The surface this nanobody covers is a patch of helices and adjoining loops, with charged side chains scattered among hydrophobic ones. It belongs to a non-specific protein-tyrosine kinase from unclassified Candidatus Omnitrophota.

Target sequence: MVIQKIGDSKVDPRIVTYFDPKALISEQYKILRTNVLSANAKRPLKTLVITSSLHSEGKTITALNLAMAIAQSTQKPKVLLIDADMRRGRVARYLGVEQKTGLTEILTEKADPSQTLFHIDIENLTFLSSGAVAENPAELLASDGMQRLLADMKTQFDHVIIDTPPIISVTDSGIIGALADGVLLVIQAGRTQRGIVQRATELLEQAHCKTIGHVLTNIEYHLPEYIYRYL

Starting nanobody: QVKLQQSGGGLVQPGGSLRLSCAASESIANARSVGWYRQAPGNQRELVATILLIGNTNYADSVKGRFTISRDNAKNTVYLQMNNLEPGDTAVYYCNLERWKGYGRYYSYWGQGTQVTVSS

Predicted complex (target, then binder):
């Protein structure tokens, strides 16, 4: 093992794929996995950005469950989940991990991947937390350093999933989404107004992102209710 | 400075086997990559095999299925097991270690080279 393993973490119960991979809800994330991975007809999907229109629409829960579902494939692909929300990153919190160094420290030259990447009890699923709250997240994400980090991680992992802030709030997800093979827009069903979803889609188009689909989540646990991929 | 000391190599008949070793003066456990390159006379140095940070391996197409890279982190040593050798494998083999220099750059360290000759 060349990277840190964190044992005995208290994973959030909403990460259903971690606790019960065969549950009905976990099977829905496996369907999402199939739809997302098949969306790039020309080559296997390498990089996927996860964003939402607004806060609290279930994007981070979706990103975590999707990354775990991909890692649980019979081929056991090597998966990296990057928490690129250097403003309100919650990946480490949902994993029950106290990880103080992450993406911020890499992009500010205070750490490197050998010091920041970690896994829990899933050997083929690796995480990079957001690290400390960054003062200039959009500038860091637009930097040559971020592009070099992504290029490097693509040589080491089969899939790189990138959790990002909501597209309406800040430019972060658009910056990274333009570099990715696809973007997945998470929408809380029955709560997020149609006009806001239209605006989020327009912002992604303006940023030159390839939106490969939408995930509709329910209010209670931010679980997929419906997968829409006609984009 | 990281020093890479190579051993192994030599003369072998086609179909034979050799095992190359490369001992590092510092830890290889957290290296960005460790690996082997080779250079035949008149050619450029080419990649043979690497082990990346998370443990996954890459091989040149010409050696897949015949060569196996491995490491012993406790001994800071990387190995290349070379089976079913062919005359085209004749080259000087170099051990390589890459370490993070700071964001965006890598230090690249090289061993002294080990001659492998496959004579028909």
């Amino acid at each position: 093992m060349v990277i840190q393993k964190i044992g005995d973490s208290k994973v959030d119960p909403r990460i259903v794929t971690y606790f019960d991979p065969k549950a009905l809800i976990s099977e829905q994330y496996k369907i999402l996995r199939t739809n997302v991975l098949s969306a790039n007809a020309k080559r296997p999907l390498k990089t996927l950005v996860i964003t939402s229109s607004l806060h609290s629409e279930g994007k981070t829960i979706t990103a975590l469950n999707l990354a775990m579902a991909i890692a649980q494939s019979t081929q056991k692909p090597k998966v990296l989940l990057i928490d690129a929300d250097m403003r309100r990153g919650r990946v480490a919190r949902y994993l029950g991990v106290e990880q103080k160094t992450g993406l911020t420290e890499i992009l500010t030259e205070k750490a490197d991947p050998s010091q920041t990447l970690f896994h829990i009890d899933i050997e083929n699923l690796t995480f990079l937390s957001s690290g400390a709250v960054a003062e200039n997240p959009a500038e860091l994400l637009a930097s040559d350093g971020m592009q070099r980090l992504l290029a490097d991680m693509k040589t080491q992992f089969d899939h790189v999933i990138i959790d990002t802030p909501p597209i309406i709030s800040v430019t972060d997800s658009g910056i990274i989404g333009a570099l990715a093979d696809g973007v997945l827009l998470v929408i809380q069903a029955g709560r997020t107004q149609r006009g806001i979803v239209q605006r989020a889609t327009e912002l992604l188009e303006q940023a030159h992102c390839k939106t490969i689909g939408h995930v509709l989540t329910n209010i209670e646990y931010h679980l997929p209710e419906y997968i829409y991929r006609y984009l | 400075q990281v020093k890479l000391q190579q051993s192994g190599g030599g003369l072998v008949q086609p179909g034979g086997s050799l095992r190359l070793s490369c001992a590092a003066s510092e830890s290889i456990a957290n290296a960005r990559s460790v690996g082997w390159y080779r250079q035949a006379p008149g050619n450029q140095r080419e990649l043979v095999a690497t082990i990346l940070l998370i443990g996954n391996t890459n091989y040149a197409d010409s050696v897949k299925g015949r060569f196996t890279i491995s490491r012993d982190n406790a001994k800071n040593t990387v190995y290349l097991q070379m089976n079913n050798l062919e005359p085209g494998d004749t080259a000087v083999y170099y051990c390589n270690l890459e370490r993070w220099k700071g964001y965006g750059r890598y230090y690249s360290y090289w061993g002294q080279g080990t001659q492998v000759t496959v004579s028909s």

Every structure and outcome here is computed, not measured. Numbering runs sequentially along each chain, without an antibody scheme. Mutations are always in the binder, and each variant is compared with the parent sequence, the best design so far.

Y103D changes a CDR3 tyrosine that rests against target E109 and G145. At first pass, the prediction is that it helps binding. The aspartate keeps the G145 contact and forms a salt bridge with target R148. Binder R105 also pairs with target E109, while binder L53 leaves target P113. The new charge pairs probably outweigh the cost of placing an acid near E109. Y103D is carried forward.

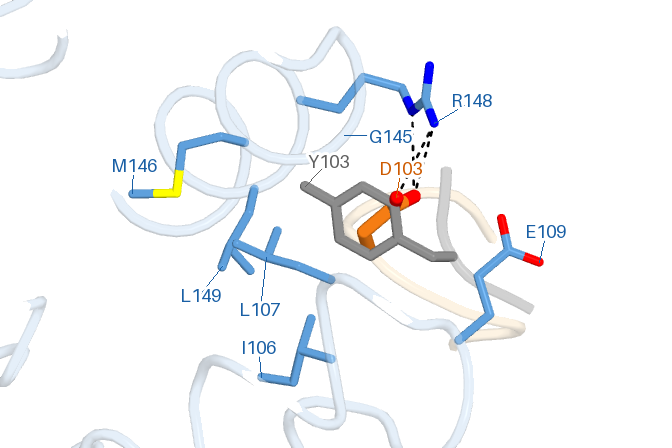
Y103D near target E109, G145 and R148, with the old side chain gray, the new one orange and target residues blue. These views use one predicted model apiece and draw its polar contacts as dashes; a bond that most other predictions lack is treated as absent in the text.

I54A shortens a CDR2 isoleucine that contacts target I3, K78 and F157. Against the parent sequence, it likely wins on predicted binding. Alanine still meets F157 and gains a backbone hydrogen bond with K78, although the one between binder L53 and target Q156 is lost. A smaller side chain may let the loop settle more comfortably. I54A is kept.

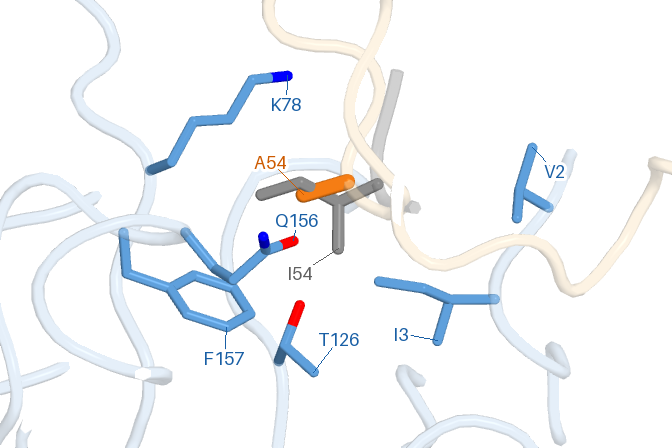
I54A beside target I3, K78 and F157.

N30S alters a CDR1 asparagine that only grazes target S114. What happens to computed binding is that it stays about put. Serine brushes target M1 and S114, suggesting that neither small polar residue contributes much at this edge. The parent sequence keeps N30.

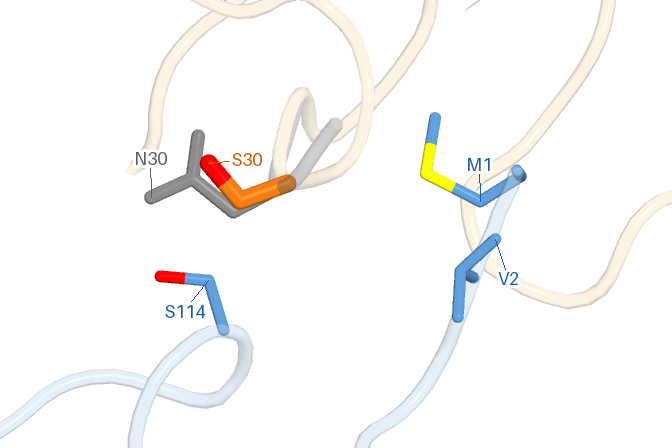
N30S beside target M1, V2 and S114.

I28V/L53Y/R99K spans all three CDRs. Binder L53 lightly touches target L117 and Q156, while I28 and R99 make no lasting contact. Bearing these mutations, the binder is predicted to bind far more strongly. Y53 lies against L117 and makes a backbone hydrogen bond with Q156, and binder N56 gains a hydrogen bond to target D158. V28 and K99 remain uninvolved. Better filling by the aromatic ring is a plausible reason, but no variant isolates it. All three mutations enter the parent sequence.

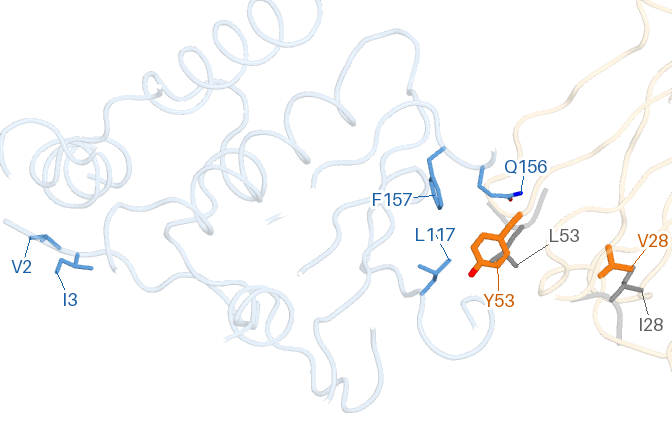
L53Y and I28V, with target L117, Q156 and F157.

G55L/N56Y/W100I changes CDR2 and CDR3 together. Binder G55 skims target K78, and N56 bonds to target D158. Binder W100 spreads across target D112, P113, S114, M153 and Q156 and hydrogen-bonds to D152. This variant's modelled binding falls far below the parent's, and no reliable bound arrangement emerges. Isoleucine lacks tryptophan's broad ring and its hydrogen-bond donor, but any of the three mutations could be responsible.

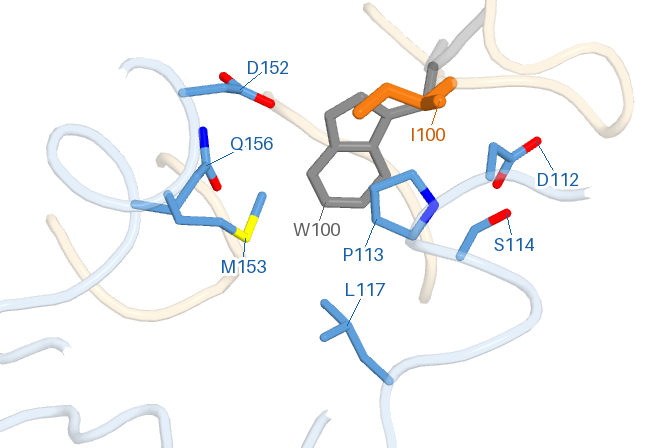
W100I overlaid on the parent's pose, with target P113, D152 and M153.

Y53T/A54Y/N56K reworks CDR2, where Y53 meets target L117 and Q156, A54 meets target K78 and F157, and N56 bonds to target D158. The variant shows much poorer predicted binding and cannot be placed with confidence. It removes a ring at 53, adds bulk where trimming had helped, and may bring a positive charge near K78. Their separate costs are unknown.

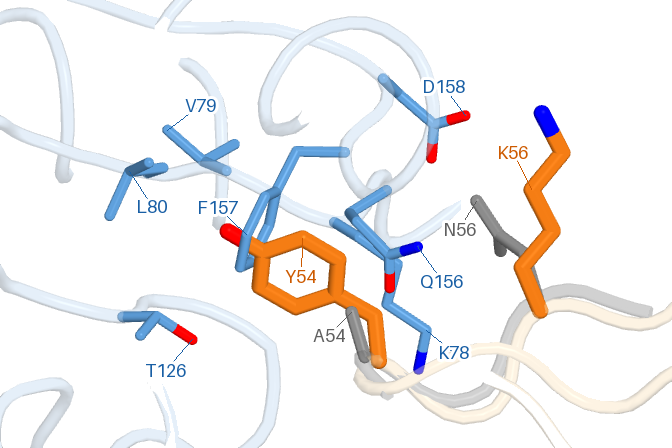
A54Y and N56K overlaid on the parent's pose, with target K78, F157 and D158.

R32P/D103E/G104H involves both CDR1 and CDR3. Binder R32 forms a salt bridge with target D152 and a backbone hydrogen bond with Q156. Binder D103 pairs with target R148, and G104 brushes target R148, L149 and D152. On a quick look at the prediction, the combination seems to hurt binding badly. The binder finds no convincing position. Proline removes a charge pair and restricts the backbone, while histidine may crowd the target helix.

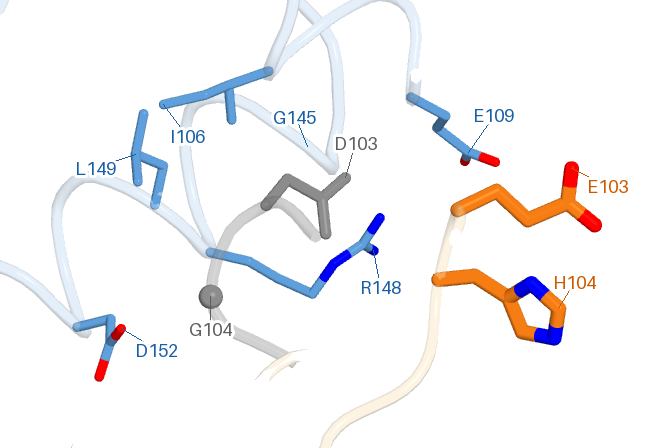
D103E and G104H overlaid on the parent's pose, with target R148, L149 and D152.

R32F/L52Y/G104D replaces the same arginine and glycine, along with a CDR2 leucine that leans on target Q156. Against the parent sequence, it likely loses heavily on computed binding. With no dependable complex to inspect, we can only infer a cause: phenylalanine cannot form a salt bridge with target D152, and the new aspartate could repel that residue.

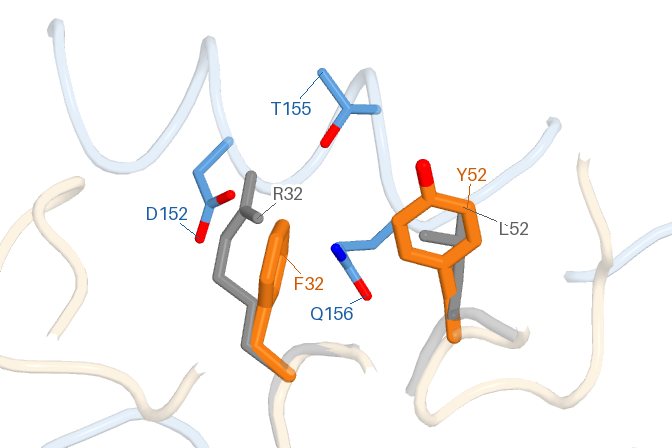
R32F and L52Y overlaid on the parent's pose, with target D152, T155 and Q156.

G55L changes only the CDR2 glycine that skims target K78. What happens to predicted binding is that it drops sharply, leaving no trustworthy pose. So slight a contact does not explain the loss. Perhaps the loop needs backbone angles that favor glycine, or has no room for a side chain. This mutation alone could account for the G55L/N56Y/W100I result, which therefore says little about the other two positions.

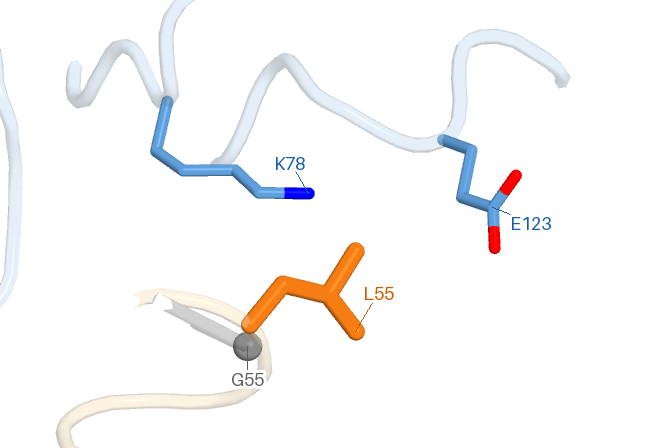
G55L overlaid on the parent's pose, with target K78 and E123.

N56R/W100R/G104K puts positive charges in place of the asparagine at target D158, the tryptophan spanning target P113 and M153, and the glycine near target R148. With these mutations, the binder is expected to bind far less strongly, and its placement is unresolved. Nearby acids on the target evidently do not guarantee a gain from basic residues. Lost tryptophan packing or crowding at 104 may dominate.

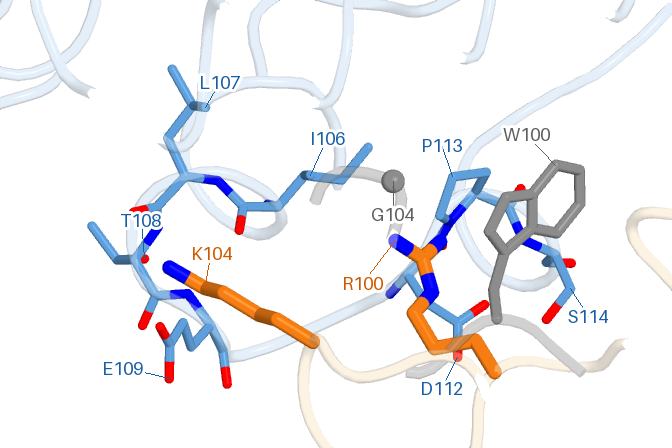
W100R and G104K overlaid on the parent's pose, with target E109, D112 and P113.

L52Y, on its own, enlarges the leucine resting on target Q156. The variant's computed binding underperforms the parent's. Tyrosine keeps Q156 and also reaches target T155, so the contacts do not explain the decline; the ring may simply fit less well. The loss is milder than with R32F/L52Y/G104D, suggesting that the other mutations added harm there.

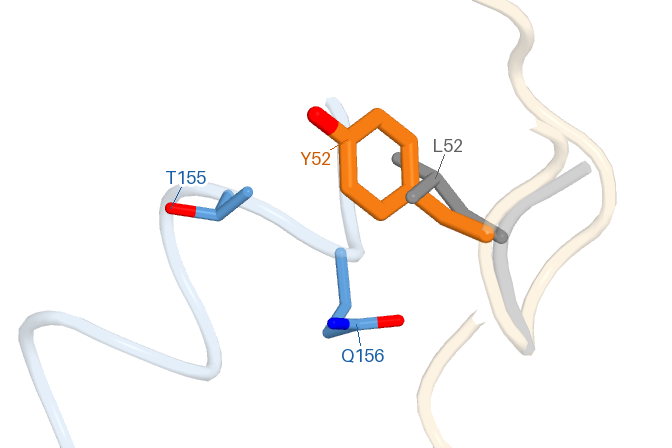
L52Y beside target T155 and Q156.

N56I/K101R/G104D alters the asparagine bonded to target D158, a CDR3 lysine that grazes target D112, and the glycine near target D152. The variant shows far poorer modelled binding, with no well-defined complex. Isoleucine has no side-chain hydrogen bond to offer, and any side chain at 104 may disturb the loop, though neither effect is isolated.

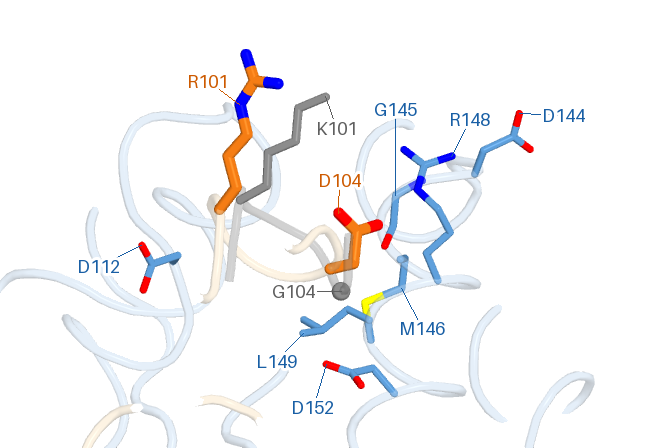
G104D and K101R overlaid on the parent's pose, with target D112, R148 and D152.

D103E lengthens the aspartate that touches target G145, pairs with R148 and shares a backbone hydrogen bond with L149. At first pass, it seems binding-neutral in the prediction. Glutamate loses the backbone bond but keeps G145 and the salt bridge, and still lies near target E109. Charge appears to matter more than length, which points to R32P, G104H or their combined context in the earlier triple mutation. The parent sequence keeps D103.

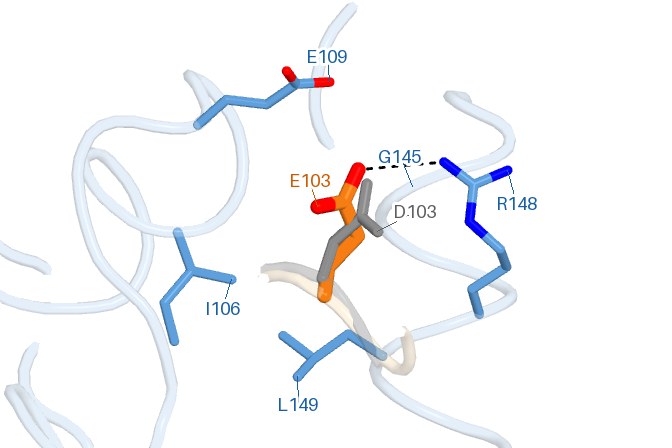
D103E beside target E109, G145, R148 and L149.

G102N adds a side chain to a CDR3 glycine in light contact with target I106, A111, D112 and P113. Against the parent sequence, it likely ties on predicted binding. Asparagine exchanges target I106 for E109, and its contacts remain faint, so this position seems to have some spare room. The mutation is not retained.

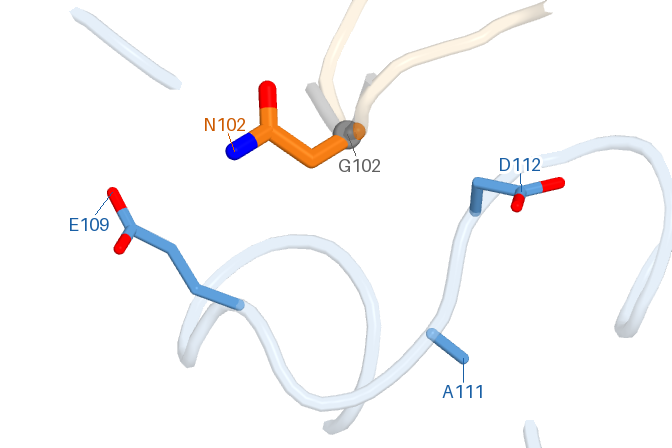
G102N beside target E109, A111 and D112.

G55E/W100L/G102T replaces the glycines near target K78 and A111, together with the tryptophan bonded to target D152. What happens to modelled binding is that it falls steeply, and no credible pose remains. Losing G55 may be enough, as it is with leucine there, and shrinking W100 could add to the damage.

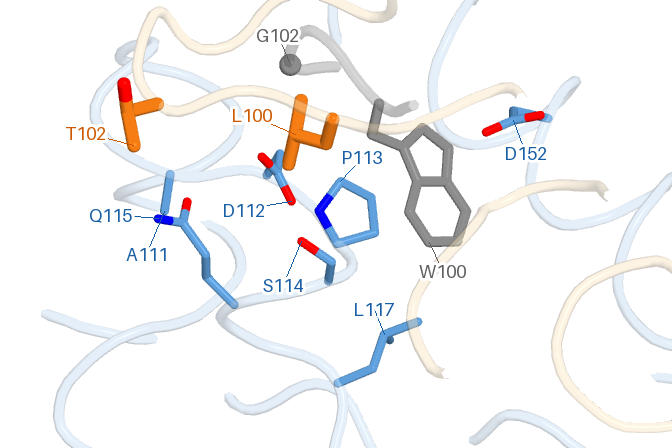
W100L and G102T overlaid on the parent's pose, with target D112, P113 and D152.

The best design overall carries I28V/L53Y/I54A/R99K/Y103D. It has a confidently modelled interface and is predicted to bind far better than the starting nanobody.

Final sequence: QVKLQQSGGGLVQPGGSLRLSCAASESVANARSVGWYRQAPGNQRELVATILYAGNTNYADSVKGRFTISRDNAKNTVYLQMNNLEPGDTAVYYCNLEKWKGDGRYYSYWGQGTQVTVSS

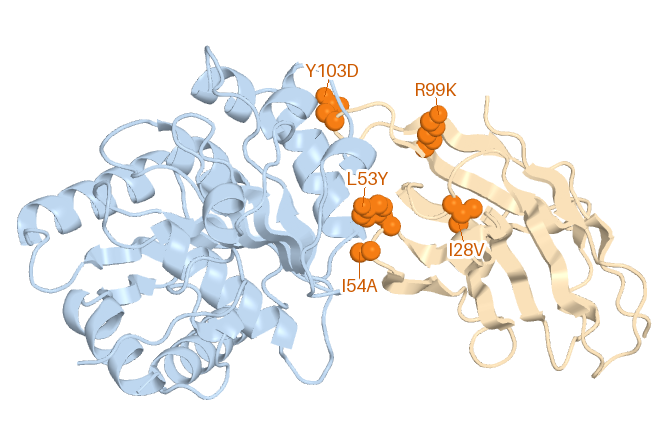
The whole final complex, with the target pale blue, the binder pale orange and side chains that differ from the start as orange spheres.

For this target, the predictions favor aromatic packing flanked by matched charges. In CDR3, W100 covers target P113, M153 and their neighbors, either acid at 103 pairs with target R148, and R105 pairs with target E109. From CDR1, R32 pairs with target D152. In CDR2, the favored pattern is leucine at 52 on target Q156, tyrosine at 53 on target L117, a small alanine at 54 against target K78 and F157, glycine at 55, and asparagine at 56 bonding to target D158. Binder positions 30 and 102 tolerate the modest polar changes tried.

The clearest things to avoid are leucine at 55 and tyrosine at 52. The predictions also favor leaving binder R32, N56, W100 and G104 alone, although that evidence comes only from variants with several mutations.